# Nanobody interface with a RelE/ParE family protein

The target is a plasmid stabilization system protein of the RelE/ParE family from Lactobacillaceae, possibly a single domain of it.

Target sequence: MTSEKYQIRFKGAAKQDITSLYNYLKQQFGSQVAHQKVNDLQDSISKLSNLSGLGRDASELSEVLTGYHYLHLTKNTVFYQILSNESRVEILRIYSNRMDVLEHLLSDFTDYDHNE

Starting nanobody, numbered sequentially along the chain: QVQLQESGGGLVQAGGSLTLSCAVSGLTFSIELTGWFRQAPGKEREFVAAISRSGGSTYYTDSVKGRFTISRDNAKNTVFLQMNSLKPEDTAVYYCAADRQDLGILPSYRLLWDYWGQGTQVTVSS

Here is the predicted structure of the unmutated complex.
């Protein structure tokens, strides 16, 4: 077994998801809390660089999501893809657990004509 | 497909100045934000400053405001960090970074940046 470190890259939509999360948290709890929570999320996501299989296979949620993974955290669900040939994990979306994550995943990835 | 090359690092006495340069090559038209991080021994890499493609937006971490100035020369695809009033705590490896999006209020989150240079050492002696 070879331990390999994967590069983490955020797709544009995931960067927008983080921006929206930050702005929501800032509005509700102030910028100090927003920074802390986004840092905590970044730390949790960073674990995928060494443990890309830490999340679950998204086909468990629906067969149309085969080939994707998700990491279910306390407040958020991180949707990602493992590109083994490139030693890269791509972060595709970050959803709040308060929303219907499956409904959003199916909408975002079964009629996927949005860029970034 | 985008390459970043830092230069200008070195040894300087406290109170002195240095200018770092970051030459950006490759698919430069796709880059919307370029900036600097630094990493001191035993510490995490931290955000220093960033500038948008247009130069209309600049971002600085609090500890460097008033002392560091980021600027760019778009004709040369080069971003500069003017570092004045240097302190021993500014000692670090400085990394140029670039992204295809203006990250707005998020440039401090290193994991969001797509492209990185190899770093240049800045040492500030007391």
């Amino acid at each position: 077994m070879t331990s390999e470190k994967y590069q983490i890259r955020f797709k544009g939509a995931a960067k927008q998801d983080i921006t929206s999360l930050y702005n929501y948290l800032k509005q509700q709890f102030g910028s100090q809390v927003a920074h802390q929570k986004v840092n905590d999320l970044q730390d949790s996501i960073s674990k995928l660089s060494n443990l890309s299989g830490l999340g679950r296979d998204a086909s468990e949620l629906s067969e149309v999501l085969t080939g994707y993974h998700y990491l279910h955290l306390t407040k958020n669900t991180v949707f990602y893809q493992i590109l083994s040939n490139e030693s890269r994990v791509e972060i595709l979306r970050i959803y709040s657990n308060r929303m219907d994550v499956l409904e959003h995943l199916l909408s975002d990835f079964t009629d996927y004509d949005h860029n970034e | 497909q985008v390459q970043l090359q830092e230069s200008g690092g070195g040894l300087v006495q406290a109170g002195g100045s240095l200018t770092l340069s970051c030459a950006v090559s490759g698919l430069t038209f796709s880059i919307e934000l370029t900036g600097w991080f630094r990493q001191a021994p035993g510490k995490e890499r931290e955000f220093v400053a960033a500038i948008s493609r247009s130069g209309g937006s600049t971002y600085y971490t609090d500890s460097v405001k008033g002392r560091f100035t980021i600027s760019r020369d778009n004709a040369k695809n080069t971003v500069f960090l003017q570092m004045n009033s240097l302190k021993p705590e500014d000692t670090a490896v400085y990394y140029c970074a670039a992204d295809r999006q203006d990250l707005g209020i998020l440039p401090s989150y290193r994991l969001l940046w797509d492209y990185w240079g190899q770093g240049t050492q800045v040492t500030v002696s007391s």

All structures here, and all verdicts on whether a change helps, harms or leaves binding alone, come from computation rather than measurement.

## CDR3 along the helical face

Trial 1 makes the change Y109R in the nanobody's CDR3 loop and is predicted to destabilize the complex severely. In the starting design, our baseline, Tyr109 hydrogen bonds to the target's His35 and lies against His35, Val38, Asn39 and Gln42. With arginine, the model cannot place the nanobody reliably. A flexible, charged chain is probably a poor substitute for the ring on this partly nonpolar helical surface.

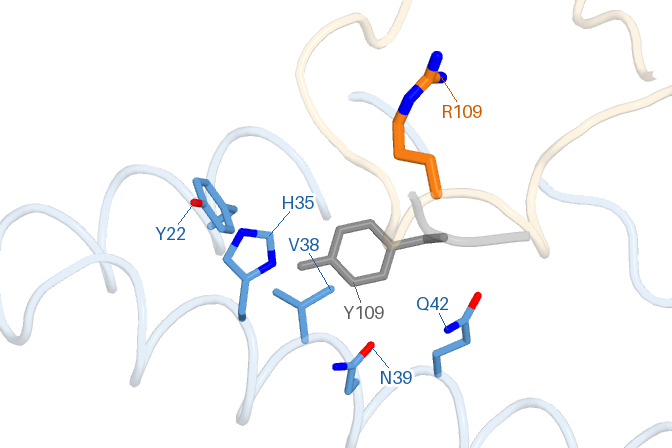
Y109R overlaid on the baseline's pose near target His35, Val38, Asn39 and Gln42, with the old side chain gray, the new one orange and target residues blue. Only one of the repeated predictions is pictured each time, with dashes for its possible hydrogen bonds; the discussion ignores those that don't recur across predictions.

In trial 2, I105P is superior to the baseline by the score. Proline rests against the target's Tyr22, as isoleucine did. Nearby, the binder's Tyr109 trades its packing against target His35 for a hydrogen bond to that residue's backbone. Proline restricts the backbone, so it may hold the loop in a useful shape while still offering Tyr22 a nonpolar surface. I105P joins the baseline.

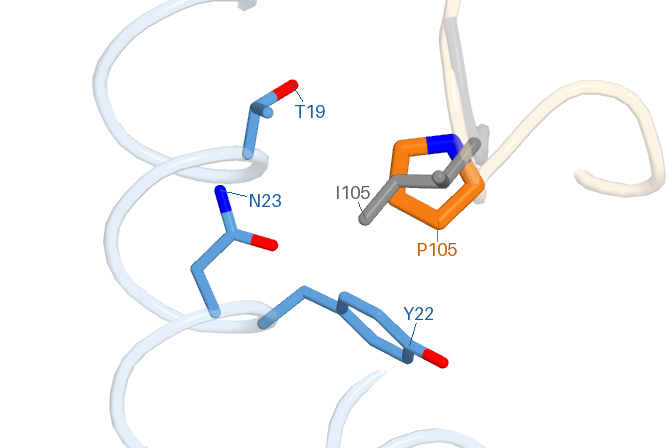
I105P beside target Thr19, Tyr22 and Asn23.

Trial 3, Y109L, is far inferior by the score. Tyr109 had been hydrogen bonding to the target's His35 and its backbone while touching Val38, Asn39 and Gln42, and the leucine variant has no dependable binding position. Leucine is shorter and has no hydroxyl. In this version of the loop, apparently nothing makes up for what the tyrosine supplied.

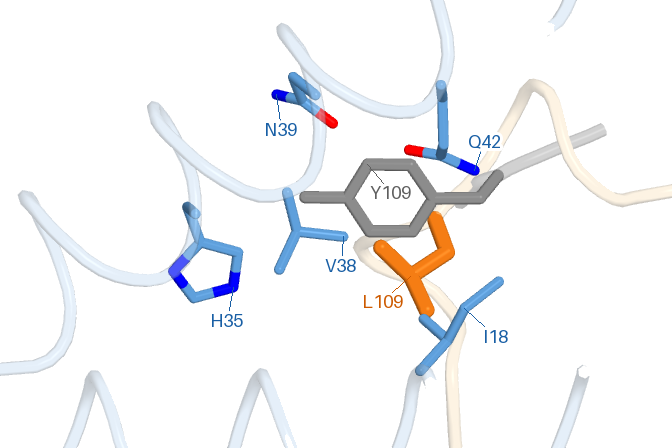
Y109L with target His35, Val38, Asn39 and Gln42.

With P105M, trial 4 is predicted to destabilize the complex. Methionine still meets the target's Tyr22, so the contacts alone do not explain the drop. Losing proline's restraint on the backbone is a plausible cause, and the baseline keeps Pro105.

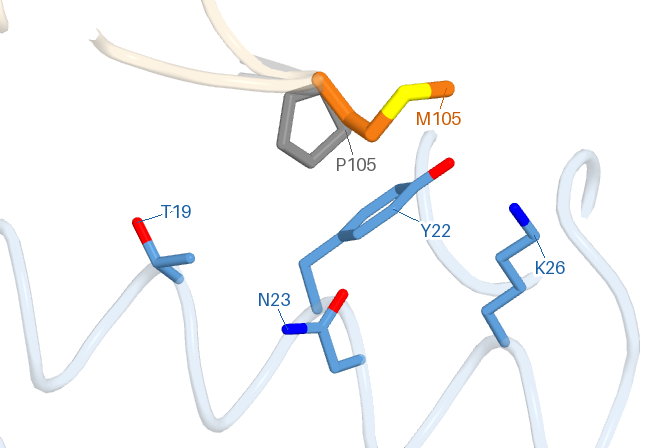
P105M near target Thr19, Tyr22, Asn23 and Lys26.

## The Lys15 region and the interface margins

Trial 5 introduces L103T, which the score rates as much inferior. The binder's Leu103 only grazes the target's Lys15, and threonine brushes Lys15 and Thr19. Such faint contacts do not account for so large a loss. Leucine may help support the fold of CDR3 in a way that a small, polar, branched residue cannot.

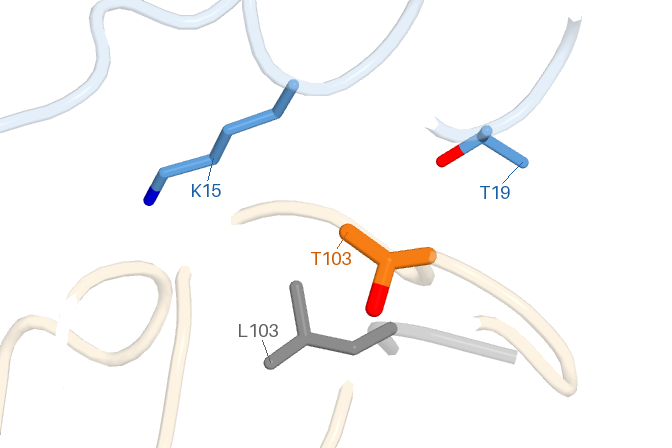
L103T next to target Lys15 and Thr19.

D114Q, in trial 6, leaves the predicted stability about unchanged. The binder's Asp114 forms salt bridges with the target's Arg9 and Lys15, whereas neutral glutamine simply leans on Arg9. The binder's Gln101 also gains contact with target Gly12. Either the new contacts offset the lost charge pairs, or those pairs contribute little. Asp114 stays in the baseline.

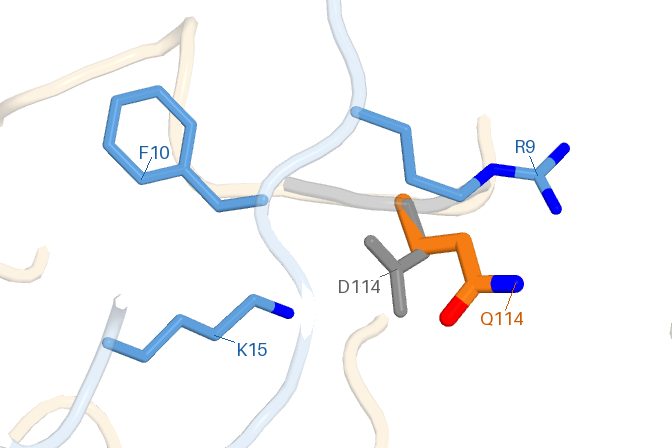
D114Q with target Arg9, Phe10 and Lys15.

Trial 7 tests P105L, and the variant is inferior by the score. Leucine keeps the contact with the target's Tyr22. Isoleucine, methionine and leucine all reach that ring and all trail proline, which suggests that loop shape matters more here than hydrophobic bulk.

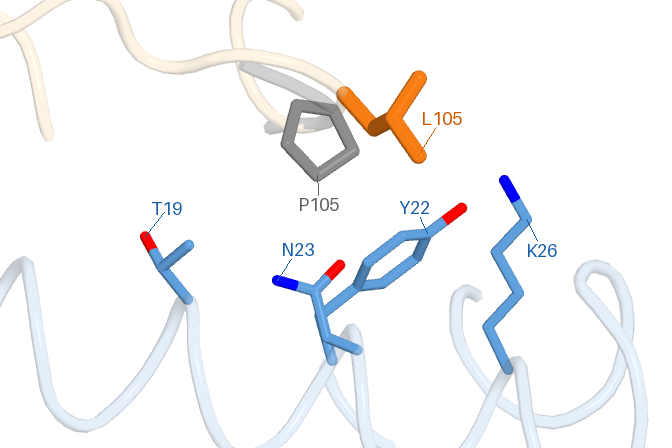
P105L near target Thr19, Tyr22, Asn23 and Lys26.

Trial 8, R110A, is predicted to stabilize the complex. Both arginine and alanine make only glancing contact with the target's Gln42, and the gains appear elsewhere: the binder's Gln101 settles against target Gly12, and its Tyr109 adds a hydrogen bond to target Asn39. Removing a long, charged side chain that does little at the interface may let the loop seat more closely. R110A is carried forward.

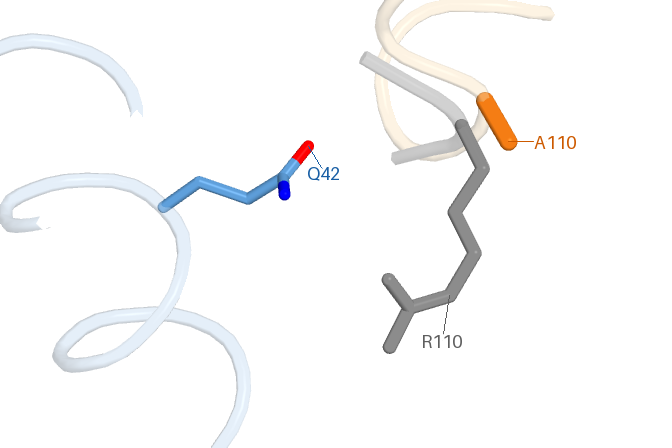
R110A beside target Gln42.

The change D99E in trial 9 is inferior to this new baseline by the score. Glutamate preserves the salt bridge that Asp99 makes with the target's Lys15 and also lies along the lysine. However, the binder loses the hydrogen bonds from Gln101 to the backbone of target Gly12 and from Tyr109 to target Asn39. The extra methylene seems to keep the charge pair at the cost of nudging the loop out of place.

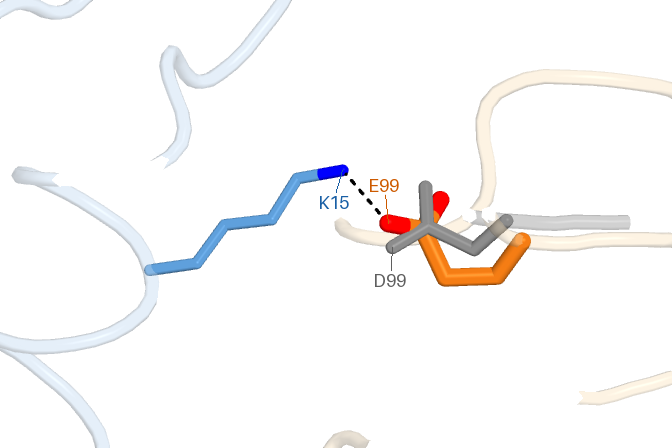
D99E beside target Lys15.

## The Phe10 patch and the adjoining helix

In trial 10, L112K is predicted to destabilize the complex greatly. The binder's Leu112 nestles against the target's Phe10 and Ile18 and makes a backbone hydrogen bond to Lys15. With lysine, no trustworthy docking arrangement emerges. The likely problem is a positive charge forced into a hydrophobic patch, close to the target's own positive Lys15.

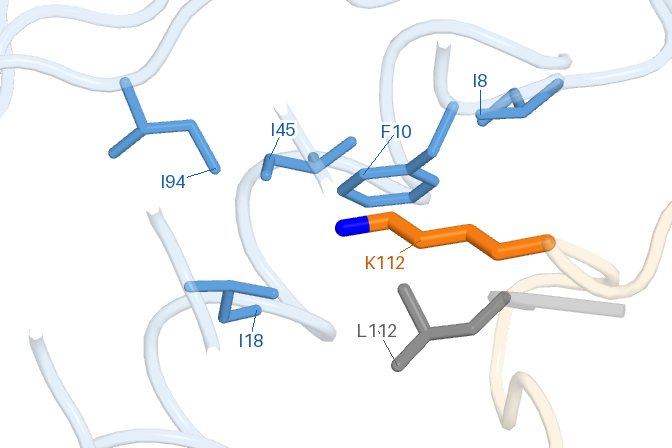
L112K overlaid on the baseline's pose among target Ile8, Phe10, Ile18, Ile45 and Ile94.

Trial 11 makes the neighboring change L111D, which proves far inferior by the score. Leu111 covers the target's Ile8 and Phe10 on a strand and reaches Gln42 on a helix. The aspartate variant's position on the target is uncertain. Burying a carboxylate against nonpolar groups means stripping away its water with little in return, which probably explains the loss.

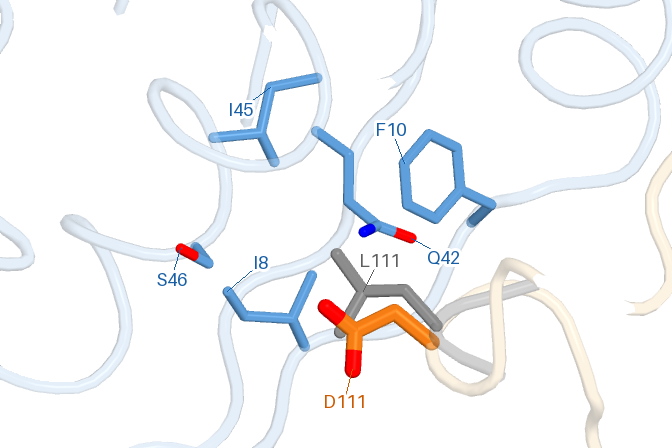
L111D overlaid on the baseline's pose near target Ile8, Phe10, Gln42, Ile45 and Ser46.

Y109T, in trial 12, is predicted to destabilize the complex sharply. The baseline's Tyr109 spans the target's His35, Val38, Asn39 and Gln42, with hydrogen bonds to His35 and Asn39. Threonine retains only the contact with Gln42. It has a hydroxyl too, but appears too short to reach those partners or to cover Val38.

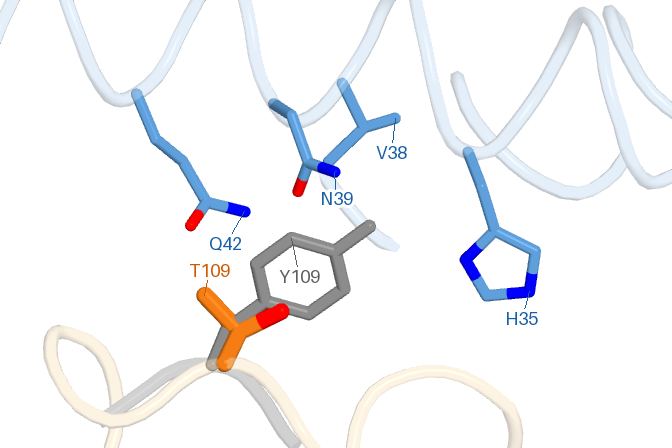
Y109T facing target His35, Val38, Asn39 and Gln42.

Trial 13 combines Y109H with A110P, and the pair is much inferior by the score. The binder's His109 hydrogen bonds to the target's Asn39 and Gln42 and rests against Gln42, but gives up the tyrosine's contacts with His35 and Val38. Pro110 loses alanine's light touch on Gln42, and the binder's Leu111 comes away from target Ile8. The new polar bonds seem not to repay the lost contacts, though the blame cannot be divided between the two changes.

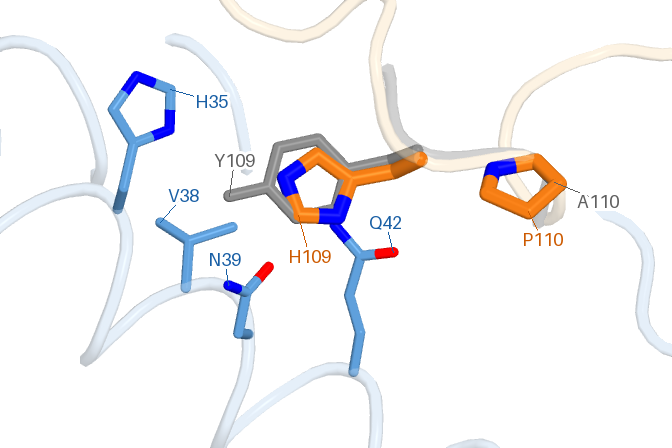
Y109H and A110P with target His35, Val38, Asn39 and Gln42.

## Across CDR3, from Lys15 to His35

For trial 14 the change is L103F, predicted to destabilize the complex. Phenylalanine skims the target's Lys15 and Thr19 just as leucine does. Farther along the loop, the binder's Leu111 loses contact with target Gln42, and its Leu112 with target Ile18. With both threonine and phenylalanine behind leucine, position 103 may act indirectly, by setting how the rest of CDR3 sits.

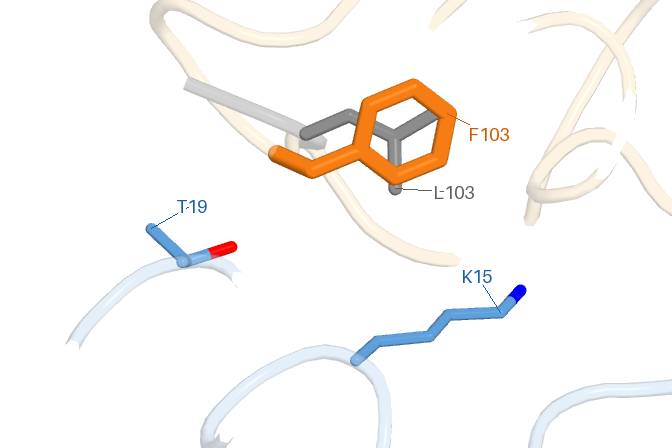
L103F next to target Lys15 and Thr19.

Trial 15, D99Q, comes out far inferior by the score. Neutral glutamine cannot reproduce the salt bridge between Asp99 and the target's Lys15, and the model finds no convincing placement for the variant. Glutamate, of nearly the same size but charged, costs less. Together these results suggest that the negative charge matters most and that aspartate's shorter reach fits best.

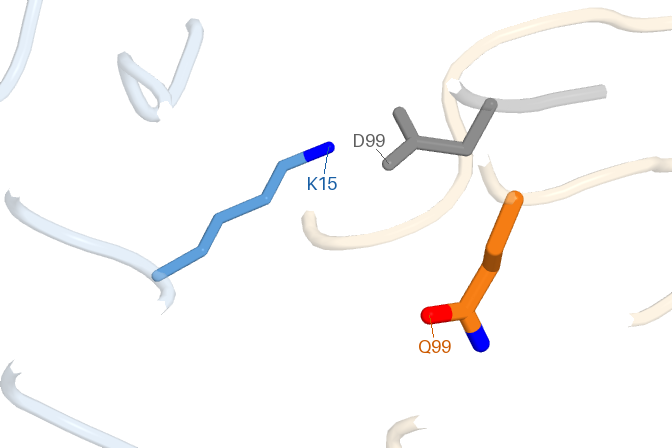
D99Q beside target Lys15.

With L111S in trial 16, a large destabilization is predicted. Serine still touches the target's Phe10 but lacks leucine's contacts with Ile8 and Gln42. The binder's Tyr109 also loses its hydrogen bonds to target His35, and its Leu112 parts from target Ile18. Since an uncharged polar residue fares badly too, the aspartate result is probably about more than charge: this site seems to need nonpolar bulk.

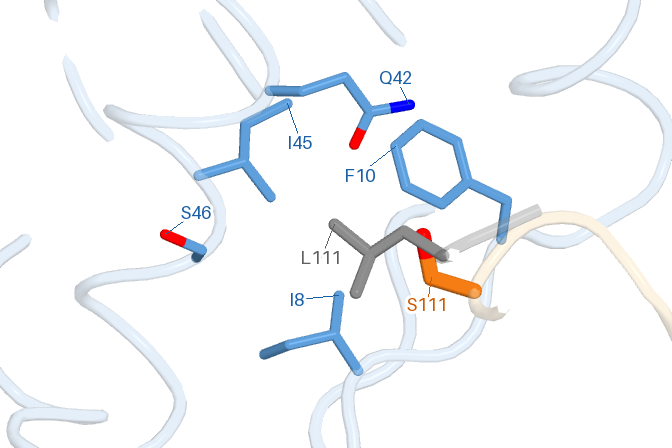
L111S among target Ile8, Phe10, Gln42, Ile45 and Ser46.

Trial 17 pairs R100P with Y109L and is predicted to stabilize the complex. The binder's Arg100 had no lasting contact with the target, while Pro100 lightly touches Lys15. Leu109 sits against the target's Val38 and Gln42, giving up the tyrosine's contacts with His35 and Asn39. Other binder residues step in: Ser108 hydrogen bonds to His35, Leu106 reaches Val38, and the backbone of Leu111 hydrogen bonds to Gln42.

Y109L alone was far inferior in trial 3, so its effect depends on its surroundings. Pro100 may shape the loop so that leucine fits. However, R100P is not tested alone, and the baseline has also gained Ala110 since trial 3, so no single change can take the credit. Both changes enter the baseline.

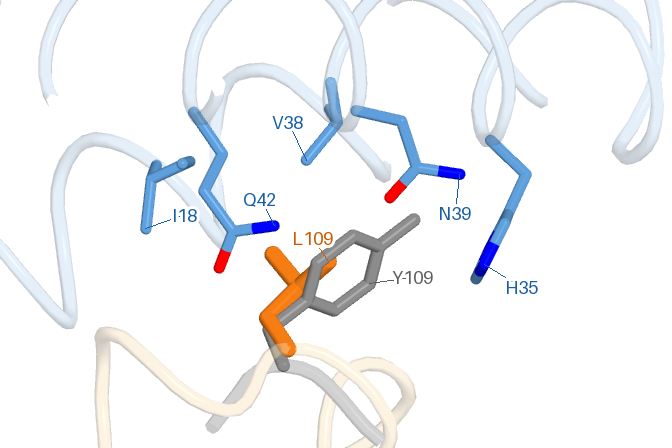
Y109L with target Ile18, His35, Val38, Asn39 and Gln42.

## CDR2

In trial 18, S52N is about level with the baseline by the score. Neither serine nor asparagine at this CDR2 position keeps up any contact with the target, which fits the lack of effect. The hydrogen bond from the binder's Ser108 to target His35 disappears without an evident cost. The baseline retains Ser52.

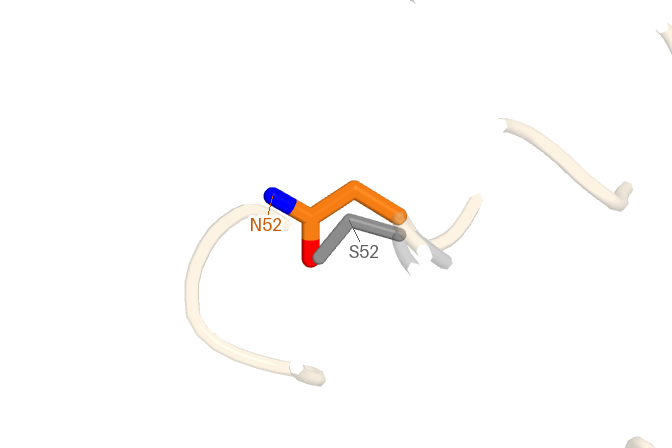
S52N, with no target residue close enough to be drawn.

## The interface as a whole

The best design is the one from trial 17, carrying R100P, I105P, Y109L and R110A. It is far superior to the starting nanobody by the score, and its interface is predicted with confidence.

Final sequence: QVQLQESGGGLVQAGGSLTLSCAVSGLTFSIELTGWFRQAPGKEREFVAAISRSGGSTYYTDSVKGRFTISRDNAKNTVFLQMNSLKPEDTAVYYCAADPQDLGPLPSLALLWDYWGQGTQVTVSS

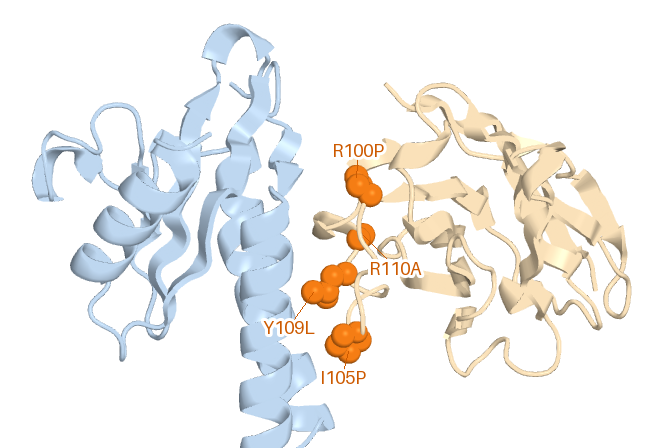
The whole final complex, with the target pale blue, the binder pale orange and the side chains that differ from the start as orange spheres.

The predictions favor a CDR3 that lays nonpolar side chains across the target's strand and helices. The binder's Leu111 covers target Ile8, Phe10, Gln42 and Ser46, and its Leu112 meets Phe10 and Ile18, with their backbones hydrogen bonding to Gln42 and Lys15 respectively. Both are best kept as leucine, avoiding charge at either and a small polar residue at 111. The binder's Leu106, never varied, extends this surface to target Ile18, Tyr22 and Val38.

The target's Lys15 calls for a short acidic partner, Asp99, with the binder's Gln101 alongside reaching target Gly12. Lengthening residue 99 is unfavorable, and neutralizing it much more so. The binder's Asp114 also pairs with Lys15 and with Arg9, but glutamine serves about as well there.

Loop shape appears to matter as much as direct contact. The predictions prefer proline at binder position 105, against target Thr19 and Tyr22, over longer hydrophobic residues. They also prefer leucine at 103 over threonine or phenylalanine, and alanine at 110 over arginine.

At position 109, facing the target's Val38 and Gln42, they favor tyrosine in the earlier loops and leucine in the one containing Pro100 and Ala110. Arginine, threonine, and histidine paired with Pro110 all fare poorly where tried. The side chain at 109 is best chosen together with the rest of the loop.